# Fitting an antibody to a charged protein surface

How does an antibody grip a surface where lysines and an arginine lie among acidic groups and exposed backbone? Water already solvates such groups well, so a binder must replace that water with well-placed partners while also fitting the shape of the site. The target posing this problem is a putative Se/S carrier protein-like domain-containing protein from Oscillospiraceae.

Target sequence: MKKTYIAMTSITYAYKAKTLFERNGIHCDVIRTPKNLGSGCGYSVAVRASSEQALALLDKHNIPHKSSYEI

Starting antibody Fv: VH: DVQLQESGPGLVKPSQSLSLTCTVTGYSITSANWWNWIRQFPGNKLEWMGYISAGGSTYYNPSLKSRISITRDTSKNQFFLQLNSVTTEDTATYYCAILDQTKDYWGQGTLVTVSA VL: DIVLTQSPTIMSVSPGEKVTLTCSASSSVSSSDLYWYQQKPGSSPKVWIYSASKLASGVPARFSGSGSGTSYSLTISSMEAEDAASYFCLQDYSYPLTFGGGTKLELK

The predicted pose of the binder on its target:
């Protein structure tokens, strides 16, 4: 299953995103943005879904986000 | 380099709880990844039991219903398996693991026998 | 649950022969989420092939993987003694993660 990292605008929105993903049966996690991928103090969600699926769900529910990276 | 090692009692009586520890060195369990428990039965069948995420969220195999609990102690860099109400069918080798796409990290495994 | 079926349970092969191991899924699996593991006695499983066809680091070039949908295979072009092991397929397409029952590959 694809793993997508999505930088979030705040920790509050990171946890809102987590709640949304879990309600839709998508495994996810709130982590600190890895130092080598960001500015260091932010929060990201790690999502077990494609970036297309994950971002579409966030956008549908008006949860703001920053850049994403799929692996 | 990342190393995982299972520990715990090798013998458990039926109806009791099975409790195991995975000790992780070389990487923080809160940094990233999903930290898995997997067991291998006599006859070699493998079963994914569940995982705990770096943020502490848990996800379980439905086949284990409400018998399974995965927890952690981040100050010791350890995560734990508890399986309640065990029977002889729970006799297996238990592994902790990171299942990453190109490279996995597995412990050596620990045999747990459920016997009167 | 997606059931992965591997048959036969045991296969005996002479050195130098071509080996094909199969893994059938009860419903379609993305090839990017299909893995093969090798396990020798006394050791934990090791990822051998990922994304159905990509060799893990250190895996000899005589190994290959192929397939899509519900049918996947692992091939050894020429059997070597060190290839005797159990081989498992794994899907990480849908939860729970599921393994095939394994094929024990023996040197004849």
């Amino acid at each position: 299953m694809k793993k997508t990292y999505i930088a979030m605008t705040s920790i509050t929105y990171a946890y809102k995103a987590k709640t949304l993903f879990e309600r839709n049966g998508i495994h996810c996690d709130v982590i600190r943005t890895p130092k080598n991928l960001g500015s260091g103090c932010g929060y990201s969600v790690a999502v077990r879904a494609s970036s297309e699926q994950a971002l579409a769900l966030l956008d549908k529910h008006n949860i703001p986000h920053k850049s994403s990276y799929e692996i | 380099d990342v190393q995982l090692q299972e520990s715990g009692p090798g013998l458990v009586k039926p109806s009791q709880s099975l409790s195991l520890t995975c000790t992780v060195t070389g990487y923080s369990i809160t940094s990233a990844n999903w930290w898995n428990w997997i067991r291998q039965f006599p006859g070699n069948k493998l079963e994914w039991m569940g995982y705990i995420s770096a943020g502490g969220s848990t996800y379980y195999n439905p086949s284990l219903k409400s018998r399974i609990s995965i927890t952690r102690d981040t100050s010791k860099n350890q995560f734990f398996l508890q399986l309640n109400s065990v029977t002889t069918e729970d006799t297996a080798t238990y592994y902790c693991a990171i299942l990453d796409q190109t490279k996995d990290y597995w412990g050596q495994g620990t045999l747990v026998t459920v016997s009167a | 649950d997606i059931v992965l079926t591997q048959s036969p349970t045991i296969m005996s092969v002479s050195p130098g022969e071509k080996v094909t191991l199969t893994c059938s899924a009860s419903s379609s699996v993305s090839s990017s989420d299909l893995y093969w593991y090798q396990q020798k006695p006394g050791s934990s499983p090791k990822v051998w092939i990922y994304s159905a066809s990509k060799l893990a680091s250190g895996v000899p070039a005589r190994f290959s993987g192929s397939g899509s949908g519900t049918s996947y295979s692992l091939t050894i072009s020429s059997m070597e003694a060190e290839d005797a092991a159990s081989y498992f397929c794994l899907q990480d397409y849908s939860y729970p993660l599921t393994f095939g029952g394994g094929t024990k590959l023996e040197l004849k």

All structures and binding outcomes here come from computation, and none has been measured. Numbering runs sequentially along each chain rather than following an antibody scheme. Antibody residues are marked heavy or light, and all others belong to the target. Each variant is made from the incumbent, the best design so far, and compared with it.

## Heavy CDR1 and target Lys3

Q: What does heavy N33D do in CDR1?

A: Predicted affinity rises, and the variant becomes the incumbent. Heavy Asn33 has no lasting contact with the target, whereas the similarly sized aspartate forms a salt bridge with Lys3. That charge pairing appears to outweigh the contacts lost between heavy Tyr51 and Arg48 and between heavy Tyr59 and Glu22.

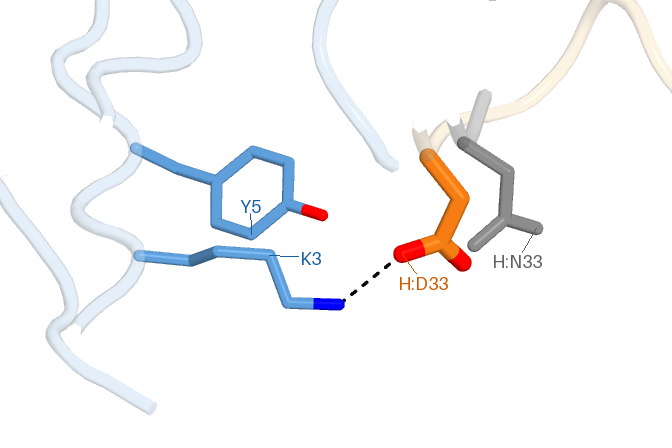
Heavy N33D is shown with the old side chain in gray, the new one in orange, and target Lys3 and Tyr5 in blue. In every panel, a dashed line is a polar contact in that particular model; the discussion ignores those that don't recur across predictions.

Q: How does heavy D33L fare at the same position?

A: It comes out behind in the prediction, so the aspartate stays. Leucine only grazes Tyr5 and cannot pair with Lys3, which also loses its salt bridge to heavy Asp100. The heavy Tyr51 and Tyr59 contacts return, but charge seems to matter more here.

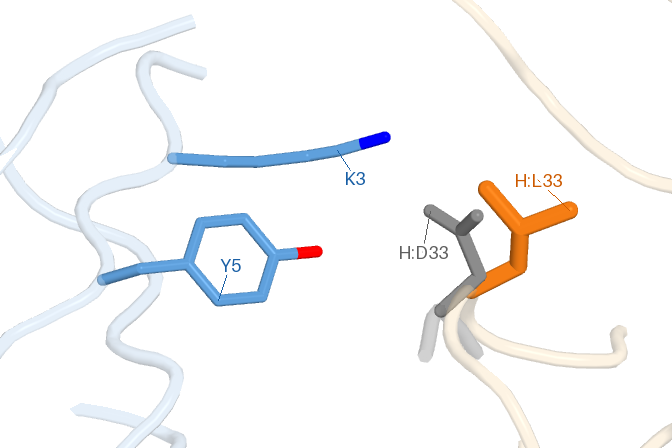
Heavy D33L is shown beside target Lys3 and Tyr5.

## Heavy CDR2 and the Asp29 strand

Q: What follows from heavy G55P in CDR2 together with heavy D100N in CDR3?

A: A large predicted loss follows, and the antibody can no longer be placed reliably. In the incumbent, the heavy Gly55 backbone hydrogen-bonds to Asp29 and heavy Asp100 pairs with Lys3. Proline restricts the backbone and lacks an amide hydrogen, while asparagine removes a charge, so either could be responsible.

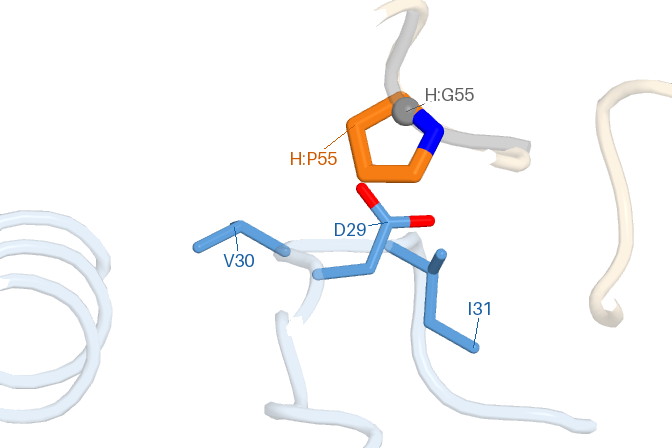
Heavy G55P is laid onto the earlier design's pose near target Asp29, Val30 and Ile31.

Q: What about heavy Y51S with heavy S53D, both in CDR2?

A: The calculation strongly disfavors the pair and finds no dependable binding arrangement. Heavy Tyr51 normally lies against His27 and heavy Ser53 against Asp29, each hydrogen-bonded to its partner. Removing the ring and placing an acid beside Asp29 are both plausible causes.

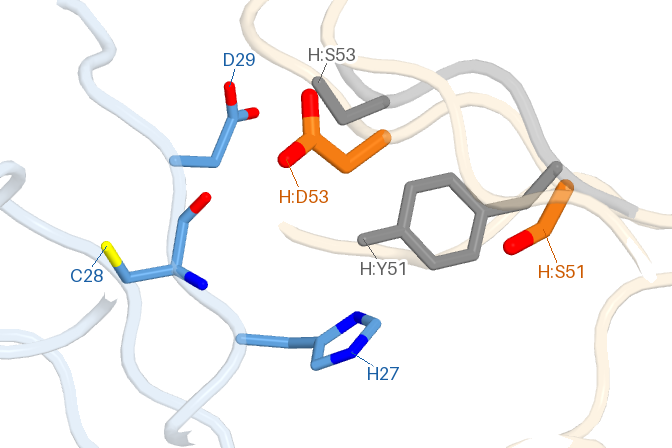
Heavy Y51S and S53D are overlaid on the earlier pose with target His27, Cys28 and Asp29.

## The CDR3 loops and the target's amino terminus

Q: How does the design respond to heavy Q101D with light Y93P, one in each CDR3?

A: The modelled interface improves greatly, and both substitutions are carried forward. Heavy Gln101 only brushes Ile71, but the aspartate hydrogen-bonds to the backbone of Met1. Light Tyr93 scarcely reaches Met1, while the proline rests against Lys2 and Arg48. Elsewhere, heavy Tyr51 gains a hydrogen bond to Arg48, and heavy Tyr59 bonds to Lys18 and Glu22. This variant alone cannot assign the credit.

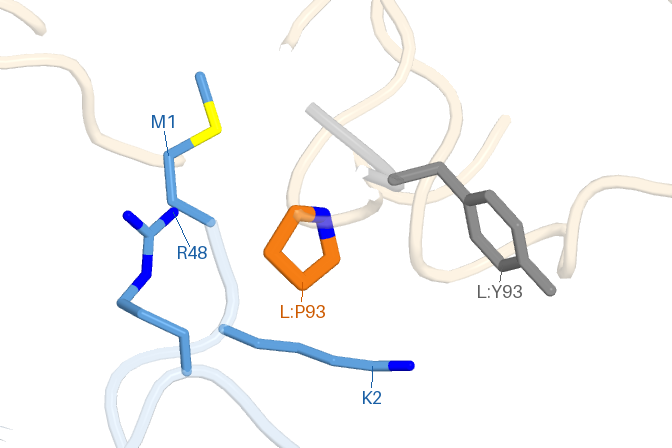
Light Y93P is shown with target Met1, Lys2 and Arg48.

## Heavy-chain loops around His27, Lys3 and Asp29

Q: What is the effect of heavy Y59W in CDR2?

A: Predicted affinity is about unchanged, and the tyrosine stays. Heavy Tyr59 hydrogen-bonds to Lys18, Glu22 and the Cys28 backbone while leaning on Glu22 and His27. Tryptophan gives up those bonds but spreads across Glu22, Gly25, Ile26 and His27, suggesting that broader aromatic contact can compensate.

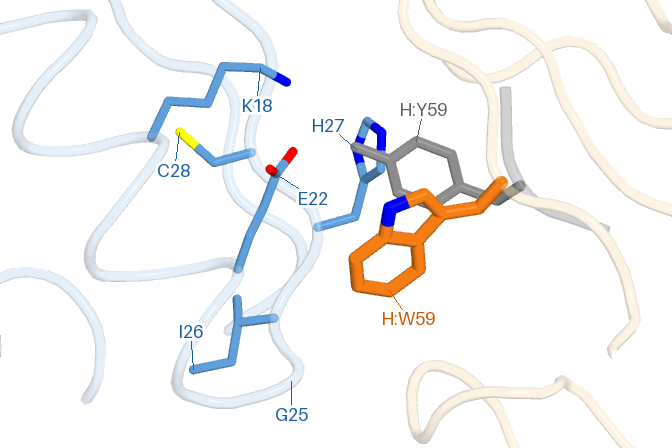
Heavy Y59W is shown among target Lys18, Glu22, Gly25, Ile26, His27 and Cys28.

Q: Where does heavy I98T, at the base of CDR3, leave the design?

A: The modelled interface deteriorates, and the incumbent stands. Heavy Ile98 makes only glancing contact with Lys3, and threonine makes no persistent contact at all. The salt bridge from heavy Asp100 to Lys3 disappears, so the larger hydrophobic side chain may help position the loop.

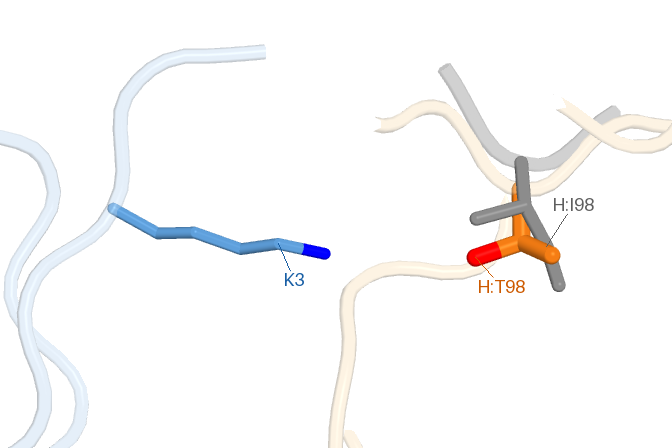
Heavy I98T is shown near target Lys3.

Q: How does heavy Y59N compare in CDR2?

A: Predicted affinity falls sharply. Asparagine loses the tyrosine's hydrogen bonds and hardly reaches His27, which also loses contacts with heavy Tyr51 and light Tyr95. Since tryptophan is tolerated without those hydrogen bonds, the likely requirement is a large ring against His27.

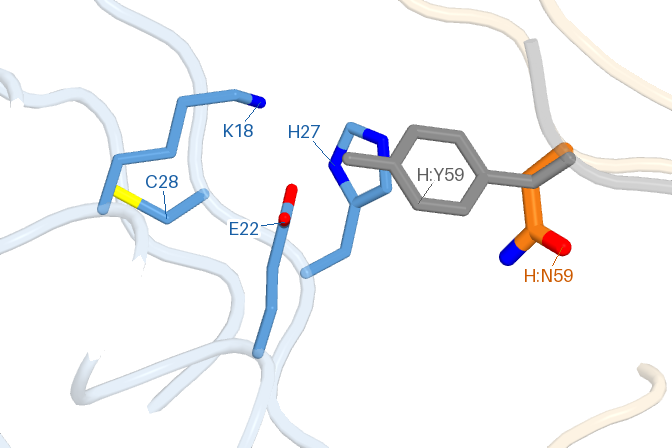
Heavy Y59N is shown with target Lys18, Glu22, His27 and Cys28.

Q: What happens with heavy G55F in the same loop?

A: It comes out far behind in the prediction. Phenylalanine meets Asp29, Ile31 and Ala46, but the glycine's backbone bond to Asp29 is gone, as are the bonds from heavy Tyr51 to His27 and Arg48. The added bulk probably displaces a closely fitted loop.

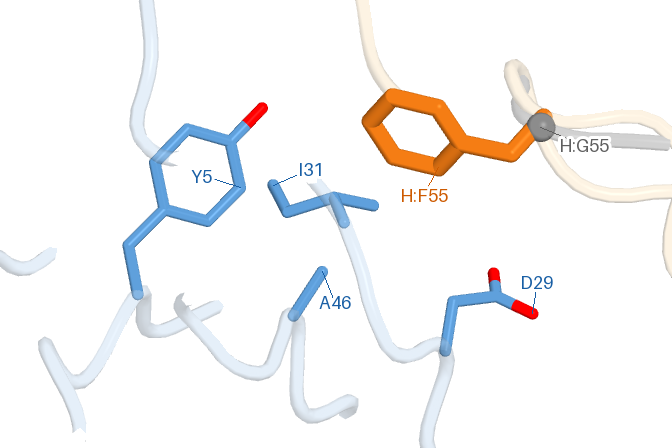
Heavy G55F is shown with the old binder laid onto the new pose, near target Tyr5, Asp29, Ile31 and Ala46.

## Light CDR3 and target Arg48

Q: What does light D92A change?

A: The prediction stays about level, and the aspartate is retained. Alanine keeps the contact with Met1 but gives up the salt bridge to Arg48. Light Tyr95 gains a hydrogen bond to that arginine, which may explain why this charge pair is dispensable.

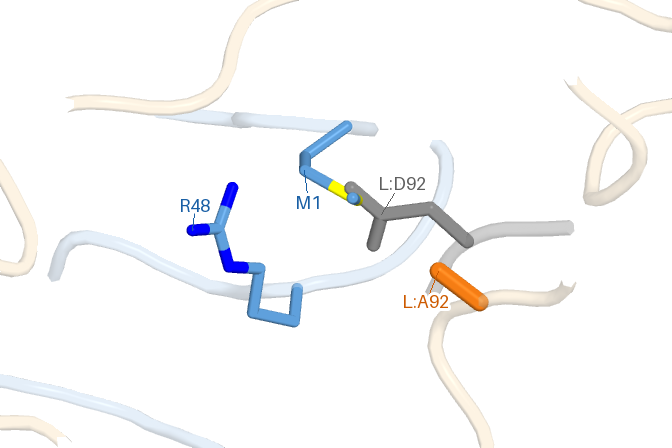
Light D92A is shown beside target Met1 and Arg48.

## Heavy CDR2 and the CDR1 loops

Q: How does heavy S31R in CDR1 combine with heavy S53N in CDR2?

A: The result is a large predicted loss. Arginine, like heavy Ser31, merely skims Ile31. Heavy Asn53 still touches Asp29 but lacks the serine's hydrogen bond, and heavy Ser57 and Tyr59 both let go of Lys18. The contacts point toward the CDR2 substitution, although it is not tested alone.

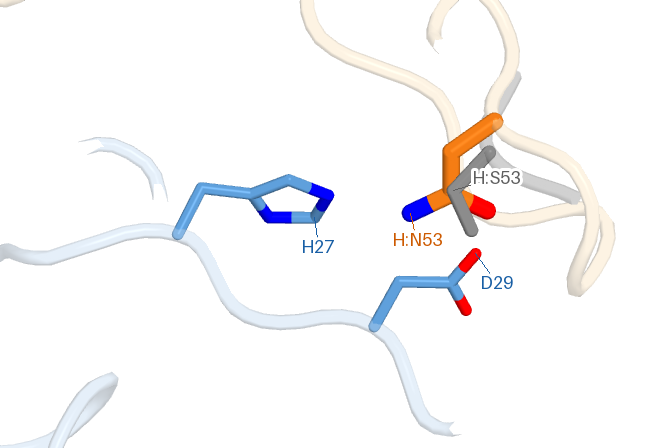
Heavy S53N is shown with target His27 and Asp29.

Q: What comes of heavy S57T in CDR2?

A: Predicted affinity holds roughly steady, so the serine remains. Threonine preserves the hydrogen bond to Lys18 and adds bonding and close contact with Asp29. Meanwhile the heavy Ala54 backbone loses its bond to Asp29, so the contacts appear to be redistributed with little net benefit.

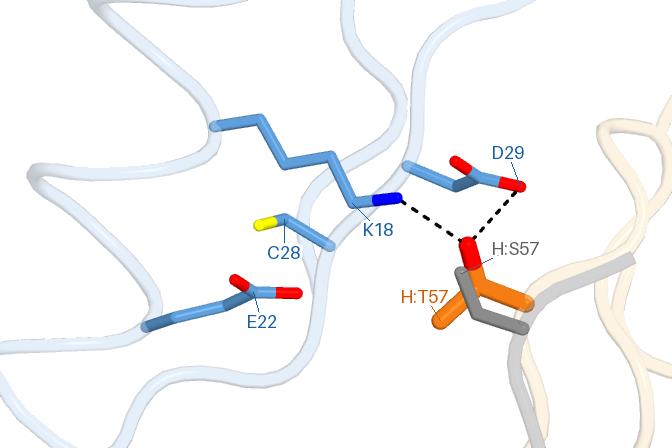
Heavy S57T is shown near target Lys18, Glu22, Cys28 and Asp29.

Q: What if heavy W34I in CDR1 accompanies heavy S53K in CDR2?

A: The pair is heavily disfavored by the calculation, which yields no trustworthy placement. In the incumbent, heavy Trp34 lies across Lys3, Ala46 and Arg48, a span that isoleucine is unlikely to cover. Lysine complements the charge of Asp29 but may be too long to replace the serine bonded there. Their effects cannot be separated.

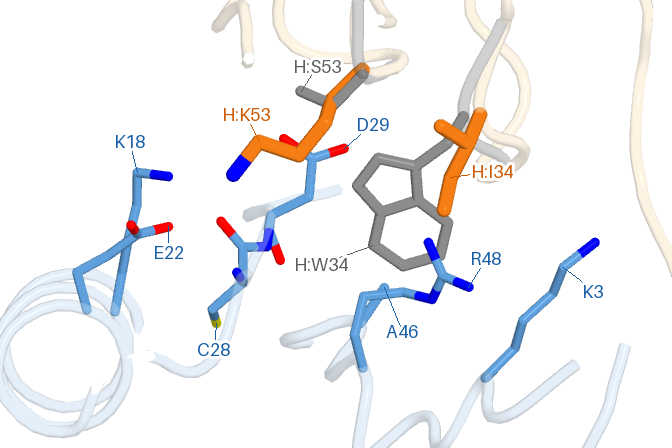
Heavy W34I and S53K are laid onto the earlier pose with target Lys3, Lys18, Glu22, Cys28, Asp29, Ala46 and Arg48.

Q: How do heavy G55T in CDR2 and light Y35F in CDR1 fare together?

A: The modelled interface deteriorates markedly. Threonine keeps the backbone bond to Asp29 and adds side-chain contact, but heavy Ser57 and Tyr59 lose their bonds to Lys18. Light Tyr35 touches Met1 and hydrogen-bonds to its backbone, whereas phenylalanine, lacking the hydroxyl, sits against Lys2. Crowding in CDR2, the missing hydroxyl or both could account for the loss.

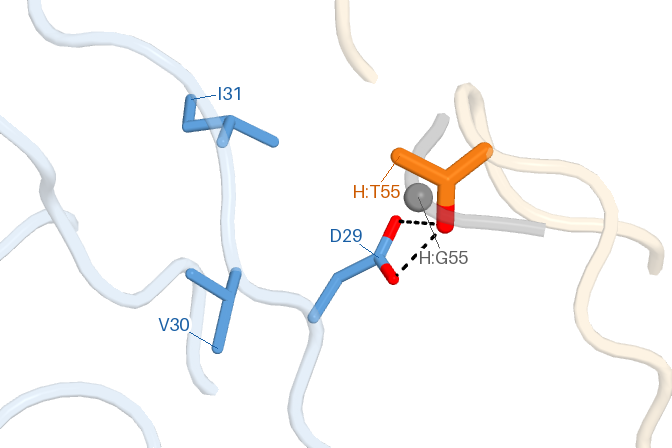
Heavy G55T is shown beside target Asp29, Val30 and Ile31.

## Around target Lys2, Lys3 and Arg48

Q: What does light S32K do in CDR1?

A: Predicted affinity falls. Light Ser32 hydrogen-bonds to Lys2, while the new lysine makes only faint contact with Lys2 and Glu52. Trading a hydrogen bond for a like charge probably suits this positive patch poorly.

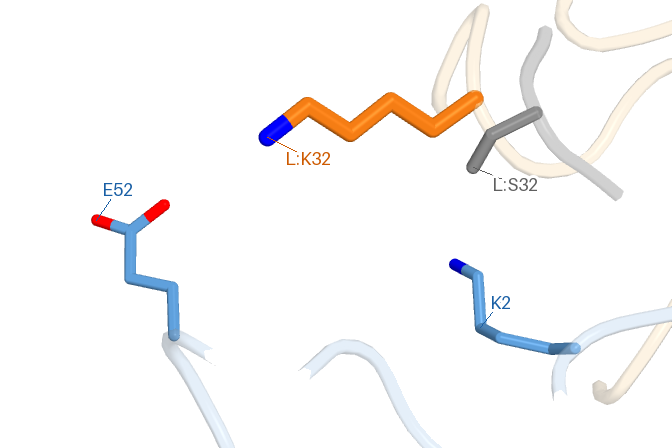
Light S32K is shown with target Lys2 and Glu52.

Q: And heavy D33N with light S32R, one in each CDR1?

A: This variant finishes far behind in the prediction. Heavy Asn33 offers Lys3 a hydrogen bond in place of a salt bridge. Light Arg32 contacts target Ser50 rather than Lys2, which also loses its salt bridge with light Asp33. Earlier variants at both positions suggest that each substitution contributes.

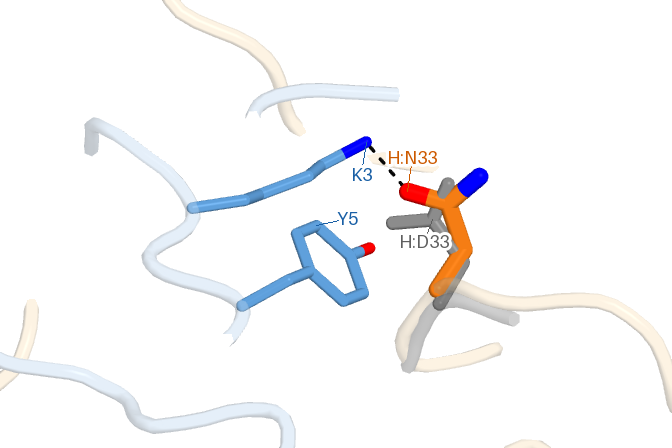
Heavy D33N is shown near target Lys3 and Tyr5.

Q: What happens when light P93Y restores the starting residue in CDR3?

A: There is a predicted gain, and the variant becomes the incumbent. The proline's contacts with Lys2 and Arg48 vanish, and tyrosine forms no stable replacement. Light Tyr95 gains a bond to Arg48 and heavy Trp34 reaches Asp29, but other bonds are lost, so the contacts do not clearly explain the result. The reversal does isolate heavy Q101D as the source of the earlier large gain.

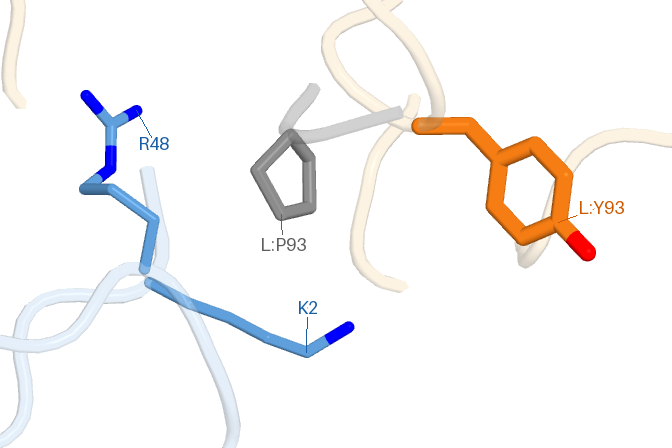
Light P93Y is shown beside target Lys2 and Arg48.

Q: How does heavy W34Y fare in CDR1?

A: Predicted affinity drops steeply, with no reliable bound arrangement, and the tryptophan stays. Heavy Trp34 spans Lys3, Asp29, Ala46 and Arg48. Tyrosine is also aromatic, so the size and shape of the indole are probably what this site needs.

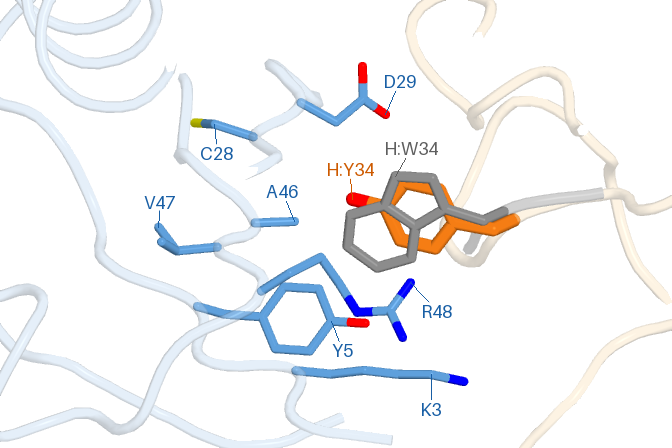
Heavy W34Y is overlaid on the earlier pose with target Lys3, Tyr5, Cys28, Asp29, Ala46, Val47 and Arg48.

## The whole interface

The best design is the incumbent produced by light P93Y. It differs from the start only by heavy N33D and heavy Q101D, comes out far ahead of it in the prediction, and has a confidently modelled interface.

Final antibody Fv: VH: DVQLQESGPGLVKPSQSLSLTCTVTGYSITSADWWNWIRQFPGNKLEWMGYISAGGSTYYNPSLKSRISITRDTSKNQFFLQLNSVTTEDTATYYCAILDDTKDYWGQGTLVTVSA VL: DIVLTQSPTIMSVSPGEKVTLTCSASSSVSSSDLYWYQQKPGSSPKVWIYSASKLASGVPARFSGSGSGTSYSLTISSMEAEDAASYFCLQDYSYPLTFGGGTKLELK

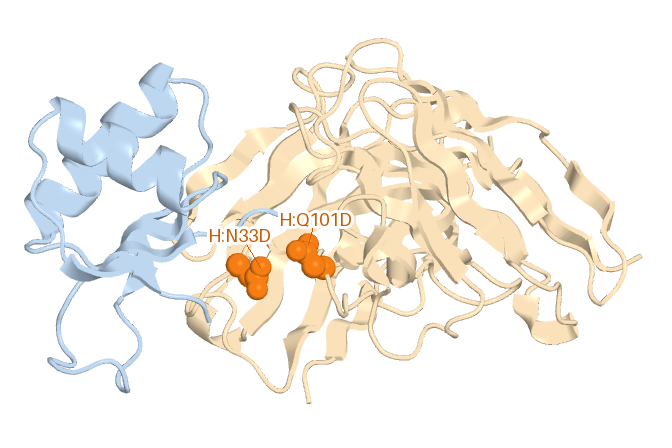
The final complex is shown with the target in pale blue, the antibody in pale orange, and side chains that differ from the start as orange spheres.

The predictions favor acidic and hydrogen-bonding groups around the target's positive amino terminus. Heavy Asp33 and Asp100 pair with Lys3, light Asp33 and Ser32 engage Lys2, and heavy Asp101 and light Tyr35 bond to the Met1 backbone. They also favor tryptophan at heavy 34, a large aromatic ring at heavy 59 against His27, and isoleucine over threonine at heavy 98. Beside Asp29, glycine is preferred at heavy 55. Keeping heavy Ser53, heavy Tyr51 and light Tyr35 looks prudent, though that evidence comes from paired substitutions.

Threonine at heavy 57 and alanine at light 92 are tolerated. The calculation disfavors positive charge at light 32, removal of the acid at heavy 33, proline in place of tyrosine at light 93, and bulk at heavy 55, even where that bulk makes new contacts.